Side-chain replacements in a nanobody designed against Immunity protein 51

Our target is Immunity protein 51 from Agromyces: MAVFDESANDSTSYPPCVLHDARGESGQVFLAFSETAYTTLGALGYPTDGHAMRSFVIAAREHAGLDGEPDNIVYEAEFDQCFLIIDDLAAADTTASVISRAFDDPSTLERIASAATEHSR

The starting nanobody, numbered sequentially along its chain, is: QVQLQESGGGLVQSGGSLRLSCAASRNIDDFIFIGWYRQAPGNQRELVASILLEVIEKYVDSVKGRFTISRDIAENTVYLQMNSLNPEDTAVYYCKGILVEDKRVEYYWGKGTQVTVSS

In silico complex, binder last:
């Protein structure tokens, strides 16, 4: 079967993140975001394109005390959405956890979105 | 060499339907992302609909409820079902695919198929 078998997706452990463990195939883990992630940020006035989501994820990692752009994460920002290509499951789980916890707390979410606006490059 | 080939475009009256096809020269399950974009004369190319990780569908607001992206693995093809078409949908429609091989991100575009919606 192909790398992106739907059964390999985890959309429940860290909503609104979707994790896809492809290490047995491509050697990597993919992290993406449901439409809910974009619409929730949009409701706060934050842009909903892929570059804005990249900035948000960087800021969210930095808010948690992590390197926003470590060597083991590649950010792929499209006009419409962003996904991450990550070397190992632990880094993917950590990133997804940080994002998911931010979405559970509106004040934290707003602070990260504000910080991400300052990181827009 | 990876290739994407669109088909199914044409002339249709307002309110009509079309289904576009994007046939891939390799297994469509190898693409992390497949999407449909469109470009009307004088405009920039814009996203219409996409599938990321085979489950994350995204649509531009103007087509929500009217267009549906889908995949047929057996036919190695991605579809765009376009219903309730109006003249503002007139454009060249392009298929885009993204592969990730050995940490390299590779982008592929089809040549496009014309959709013309008459009033």

Every structure and binding outcome here comes from a computer prediction, not a measurement.

The thing to know about p.Asp30Val with p.Ile32Met, both in CDR1, is that predicted binding stays about the same. Val30 picks up the target's Met1, while Met32 covers the target's Phe4, Phe30 and Phe83, as isoleucine does. That aromatic patch seems to accept either hydrophobic chain. We keep the starting sequence as parent.

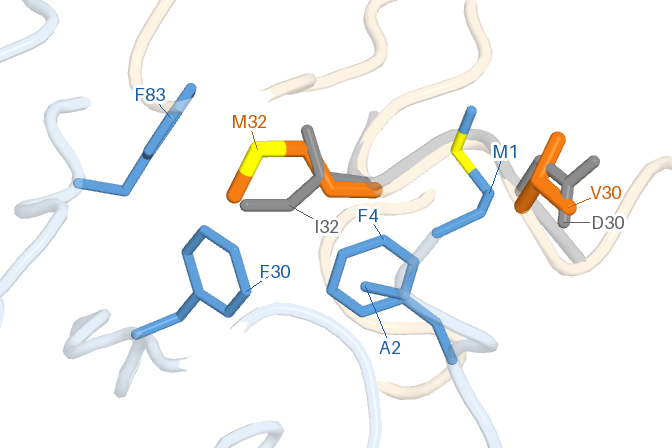
Here are p.Ile32Met and p.Asp30Val near target Met1, Phe4, Phe30 and Phe83, with old side chains gray, new ones orange and target residues blue. Only one of the repeated predictions is pictured each time, with dashes for its possible hydrogen bonds; the text follows the consensus of the predictions, so the two can differ.

Here's the deal with p.Leu53Phe plus p.Ile56Leu, in CDR2: the variant is predicted to bind better. Phe53 keeps leucine's contacts with target His20, Phe30 and Ala32 and adds Val18, though the backbone hydrogen bond to Asn9 goes. Leu56 stays against target Val18. A broad ring plausibly suits this largely nonpolar surface, but the pose also shifts, and neither replacement is tested alone. This becomes the parent sequence.

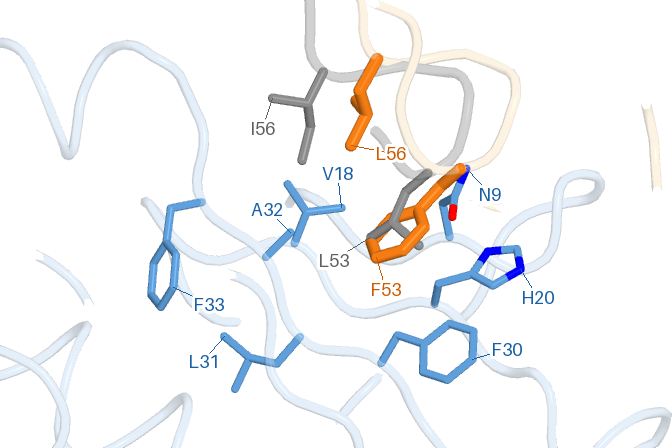
The replacements p.Leu53Phe and p.Ile56Leu appear with target Val18, His20, Phe30 and Ala32.

Following p.Leu52Val in CDR2, the modelled complex is far less stable. Leucine rests against target Ala32; with valine, no reliable pose emerges. The shorter chain may leave a gap, though we have no structure to confirm it.

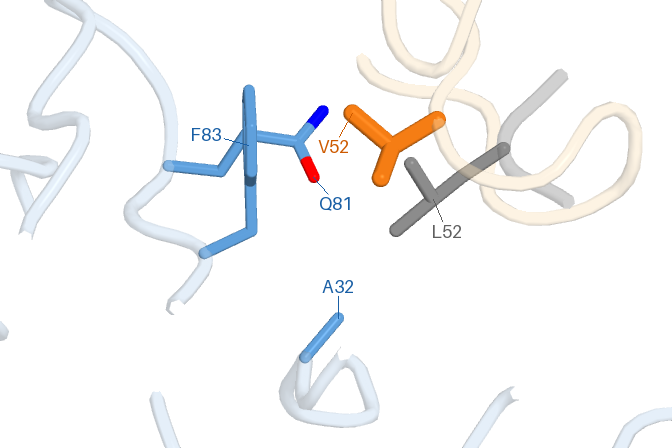
Here is p.Leu52Val with target Ala32, Gln81 and Phe83.

In CDR3, p.Ile98Gln with p.Val105Asn is a predicted step back from the parent sequence. Gln98 still lies against target Phe83, and Asn105 adds a hydrogen bond to target Glu76, which valine simply leans on. That bond may not repay the cost of putting a polar amide against an aromatic ring.

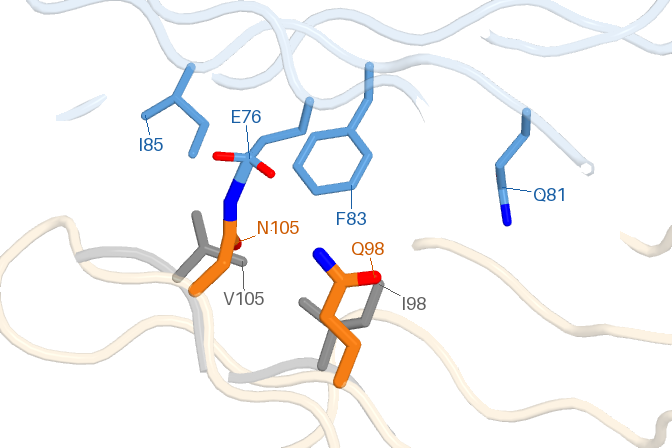
The replacements p.Val105Asn and p.Ile98Gln appear with target Glu76 and Phe83.

Once p.Phe33Leu, p.Phe53Tyr and p.Lys96Arg are made, one in each CDR, the binder is expected to grip more loosely. Leu33 only grazes target Gln81, where phenylalanine packs. Tyr53 gains hydrogen bonds to the target backbone at Leu31 and Ala32 but loses Val18, and Arg96 keeps the salt bridge to target Glu78. The pose shifts, separating binder Tyr37 from target Asp80. We cannot single out a cause.

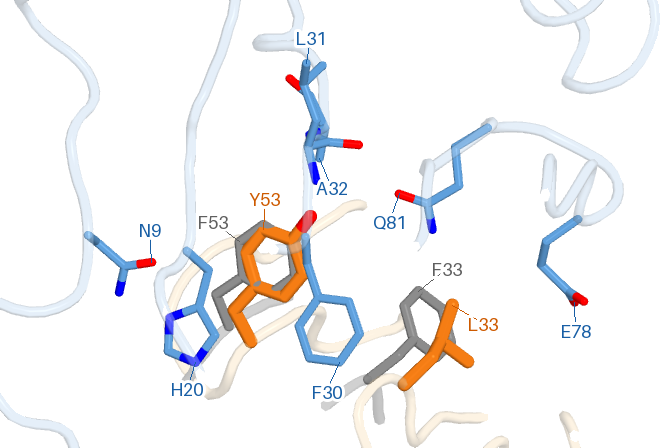
Here are p.Phe53Tyr and p.Phe33Leu with target His20, Phe30, Leu31, Ala32 and Gln81.

For p.Lys58Leu in CDR2 with p.Asp102Thr in CDR3, the prediction is a large loss of affinity. In the parent, Lys58 brushes target Glu35, Tyr38 and Asp80, and Asp102 has no lasting contact. The variant cannot be placed with confidence. Removing a positive charge near two acids could matter, but so could disturbing CDR3.

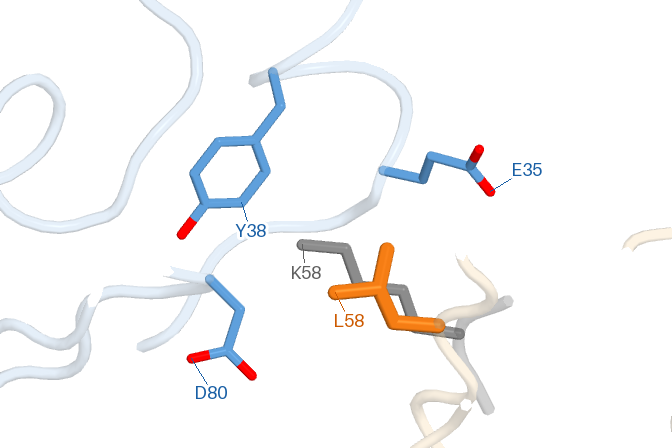
The replacement p.Lys58Leu appears with target Glu35, Tyr38 and Asp80.

What to know about p.Phe33Tyr with p.Phe53Tyr is that they greatly weaken the predicted interaction. The parent's rings meet target Gln81 and the patch around His20, respectively; the tyrosine version has no dependable pose. Hydroxyls need both room and partners, and may lack them here. Both variants with Tyr53 fare worse, though neither isolates it.

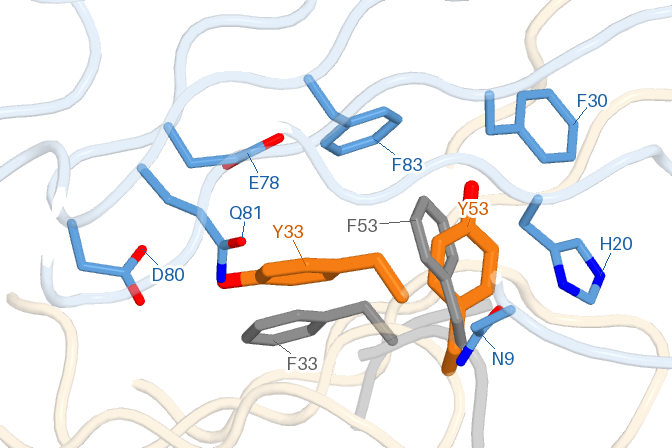
Here are p.Phe53Tyr and p.Phe33Tyr with target His20, Phe30 and Gln81.

So here's the deal with p.Phe33Ser in CDR1: it is predicted to bind better. Serine gives up the packing on target Gln81 and makes no steady contact itself. Elsewhere, some packing goes, but binder Phe53 reaches target Leu31, Val100 reaches target Phe83, and Glu54 pairs with target Arg23. Removing bulk seems to let the surrounding loops settle. This is our new parent sequence.

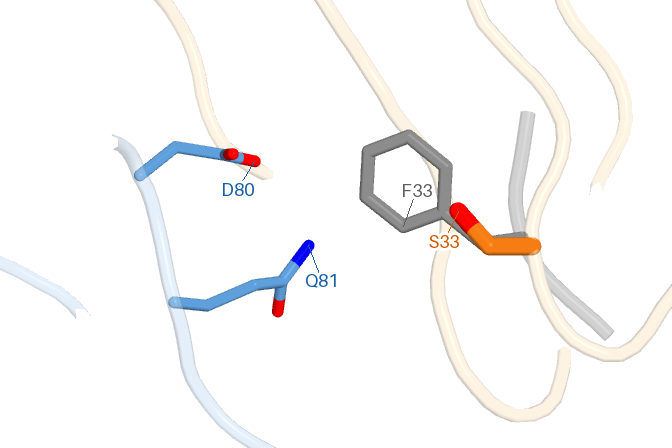
The replacement p.Phe33Ser appears with target Asp80 and Gln81.

Following p.Asp29Trp in CDR1, the complex is predicted to be less stable. Aspartate lightly touches target Arg23, while tryptophan finds no steady partner. We may be trading a weak electrostatic attraction for an exposed hydrophobic ring.

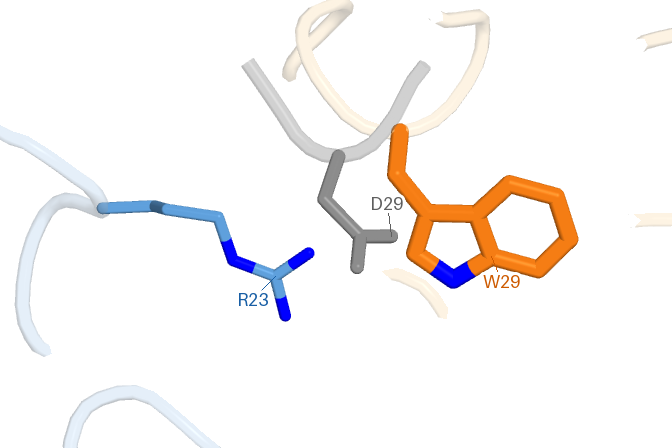
Here is p.Asp29Trp with target Arg23.

Next, p.Val55Ile in CDR2 with p.Lys103Arg in CDR3 gives a predicted improvement on the parent sequence. Ile55 packs against target Asn9, which valine only skims. Arg103 repeats lysine's contacts with the target: a hydrogen bond to the Asp71 backbone, packing on Val74 and a salt bridge to Asp87. Closer packing or arginine's broader charged group could explain the gain. Both are carried forward.

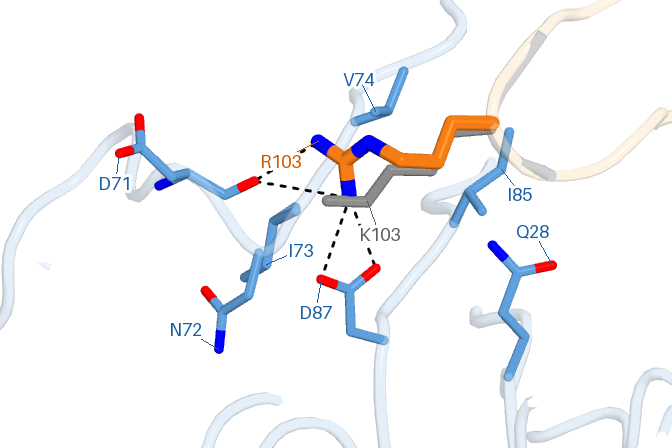
The replacement p.Lys103Arg appears with target Asp71, Val74 and Asp87.

Once p.Lys58Arg is made in CDR2, the binder should, by prediction, grip about as tightly as before. Both residues pair with target Glu35 and hydrogen-bond to the Asp80 backbone. Arginine also reaches target Tyr38, Thr48 and Gln81, but binder Glu54 loses its bridge to target Arg23, perhaps cancelling the benefit. Lysine stays.

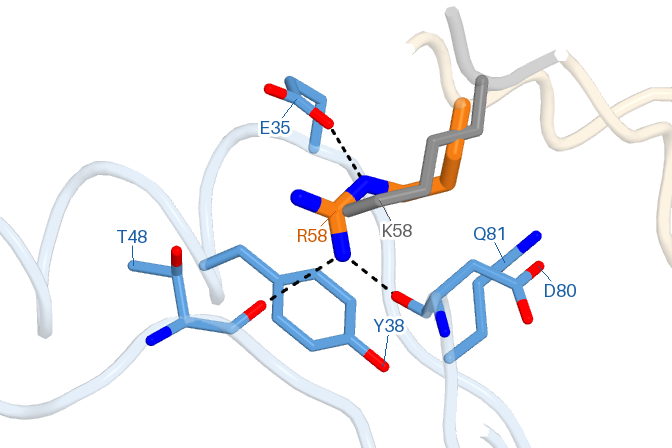
Here is p.Lys58Arg with target Glu35, Tyr38, Thr48, Asp80 and Gln81.

For p.Ser33Gly, p.Ile55Val and p.Tyr107Arg, spread across the three CDRs, the predicted outcome is a gain of affinity. Tyr107 hydrogen-bonds to target Glu76 and Glu78; Arg107 forms salt bridges with both, a natural match for neighbouring acids. The restored Val55 still meets target Asn9. Gly33 just touches target Phe79, and binder Leu47, Ser50 and Lys96 now pack on that ring, perhaps because glycine leaves room. We cannot divide the credit, and all three enter the parent sequence.

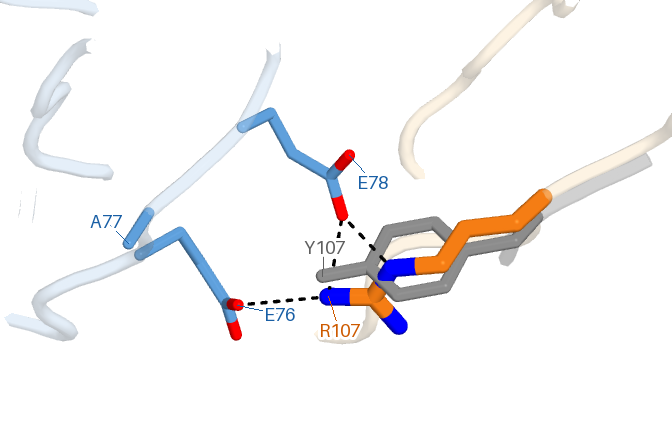
The replacement p.Tyr107Arg appears with target Glu76 and Glu78.

The thing about p.Ile34Met in CDR1 with p.Leu52Ile in CDR2 is that they leave the predicted interaction essentially unchanged. Position 34 grazes target Phe79 either way. Ile52 packs on target Phe79 and Gln81, where leucine makes only light contacts nearby. Set beside the earlier valine result, this suggests that size matters more than branching at 52. We keep the parent.

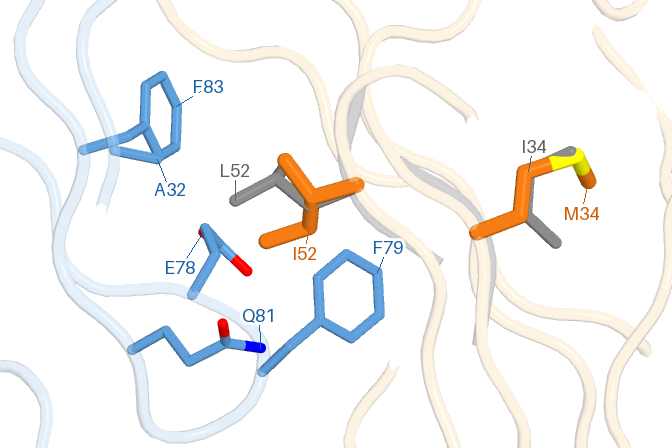
Here are p.Leu52Ile and p.Ile34Met with target Phe79, Gln81 and Phe83.

And here's the deal with p.Ile98Leu plus p.Val105Arg in CDR3: predicted binding is worse. Leu98 retains the contacts with target Glu78, Phe79 and Phe83. Arg105 gains a salt bridge to target Glu76 and reaches Ile85, but abandons valine's contact with Phe83, as does binder Ile32. Covering that ring may be worth more than another charge pair.

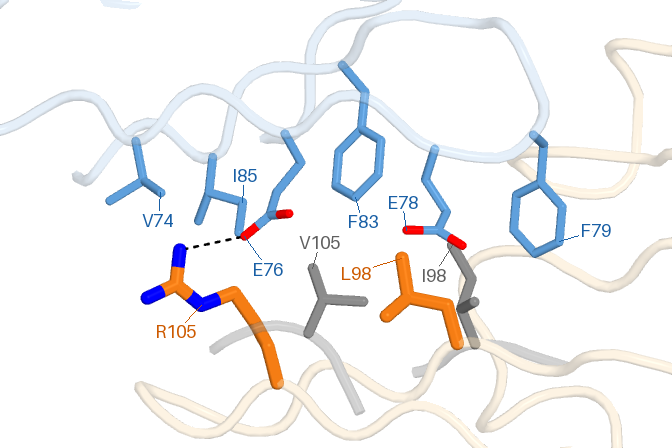
The replacements p.Ile98Leu and p.Val105Arg appear with target Glu76, Glu78, Phe79, Phe83 and Ile85.

Following p.Glu54Asp in CDR2 with p.Ile98Leu in CDR3, the modelled complex is about equally stable. Asp54 loses a faint touch on target Ser7, and Leu98 holds target Glu78 and Phe79 while letting go of Phe83. Since leucine is tolerated here, Arg105 looks the likelier problem in the previous variant. The parent stands.

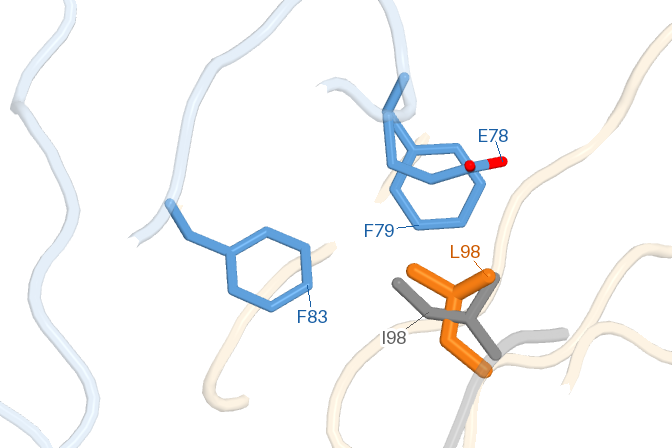
Here is p.Ile98Leu with target Glu78, Phe79 and Phe83.

The pairing of p.Ile34Ala in CDR1 with p.Arg107Leu in CDR3 is a large predicted regression from the parent sequence. Leu107 cannot form arginine's salt bridges to target Glu76 and Glu78, and scarcely reaches Glu78. Ala34 loses a slight contact with target Phe79. The missing charge is the obvious suspect, although shrinking residue 34 could also unsettle the nanobody's own packing.

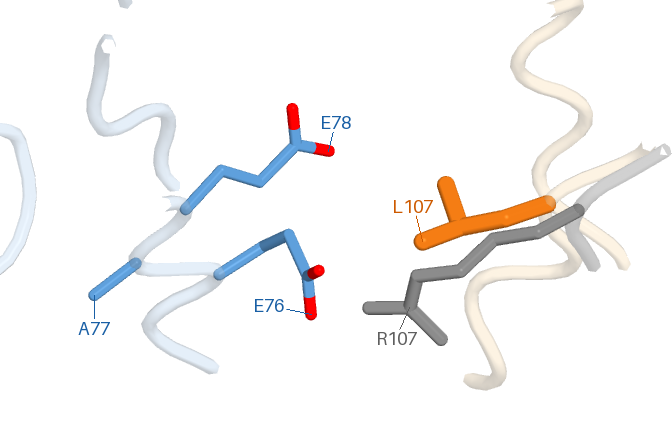
The replacement p.Arg107Leu appears with target Glu76 and Glu78.

Once p.Phe53Gln and p.Val55Thr are made in CDR2, along with p.Val100Ile in CDR3, the predicted grip is looser. Gln53 gains a hydrogen bond to the target's Val18 backbone but gives up Phe30, Leu31 and Ala32. Thr55 swaps packing on target Asn9 for a hydrogen bond, and Ile100 adds target Phe83 to Phe30 and Ile85. The lost aromatic packing probably outweighs these additions.

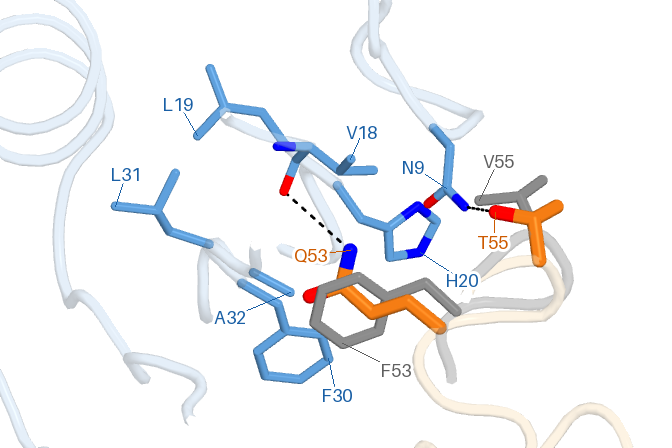
Here are p.Phe53Gln and p.Val55Thr with target Asn9, Val18, His20, Phe30 and Ala32.

The best design is therefore the parent sequence carrying p.Phe33Gly, p.Leu53Phe, p.Ile56Leu, p.Lys103Arg and p.Tyr107Arg. It is predicted to bind far better than the start, with a confidently modelled interface: QVQLQESGGGLVQSGGSLRLSCAASRNIDDFIGIGWYRQAPGNQRELVASILFEVLEKYVDSVKGRFTISRDIAENTVYLQMNSLNPEDTAVYYCKGILVEDRRVERYWGKGTQVTVSS

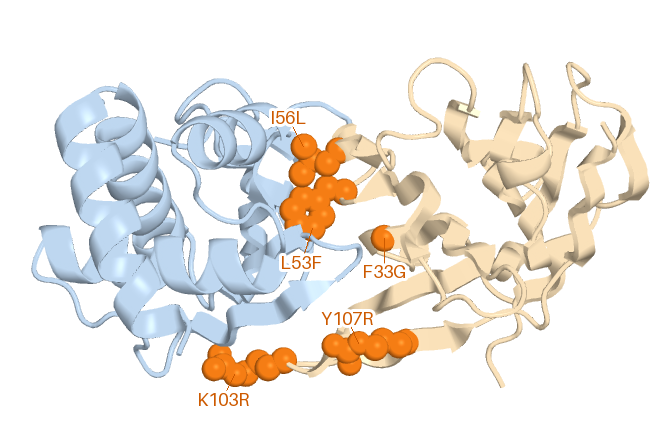
The whole final complex shows the target in pale blue, the binder in pale orange, and side chains that differ from the start as orange spheres.

So what does this target want? The predictions favor hydrophobic cover for its exposed strands. Binder Phe53 lies across target His20, Phe30, Leu31 and Ala32, with Leu56 on Val18. Aliphatic chains at binder positions 32, 98, 100 and 105 share target Phe30, Phe83 and Ile85. Position 52 favors something leucine-sized, and position 33 something very small, with binder Tyr37, Leu47 and Ser50 gathering on target Phe79.

Around that centre, the predictions favor positive charges facing the target's acids: Arg107 at Glu76 and Glu78, Lys96 at Glu78, Arg103 at Asp87 and framework Lys64 at Glu35. Lysine and arginine perform alike at binder position 58.

They argue against bulk at binder position 33, tryptophan at 29 and valine at 52. Less certainly, because these replacements come with others, they disfavor leucine at 58 or 107 and polar or charged groups at 53, 98 or 105. In these models, an extra hydrogen bond or salt bridge seldom makes up for lost hydrophobic packing.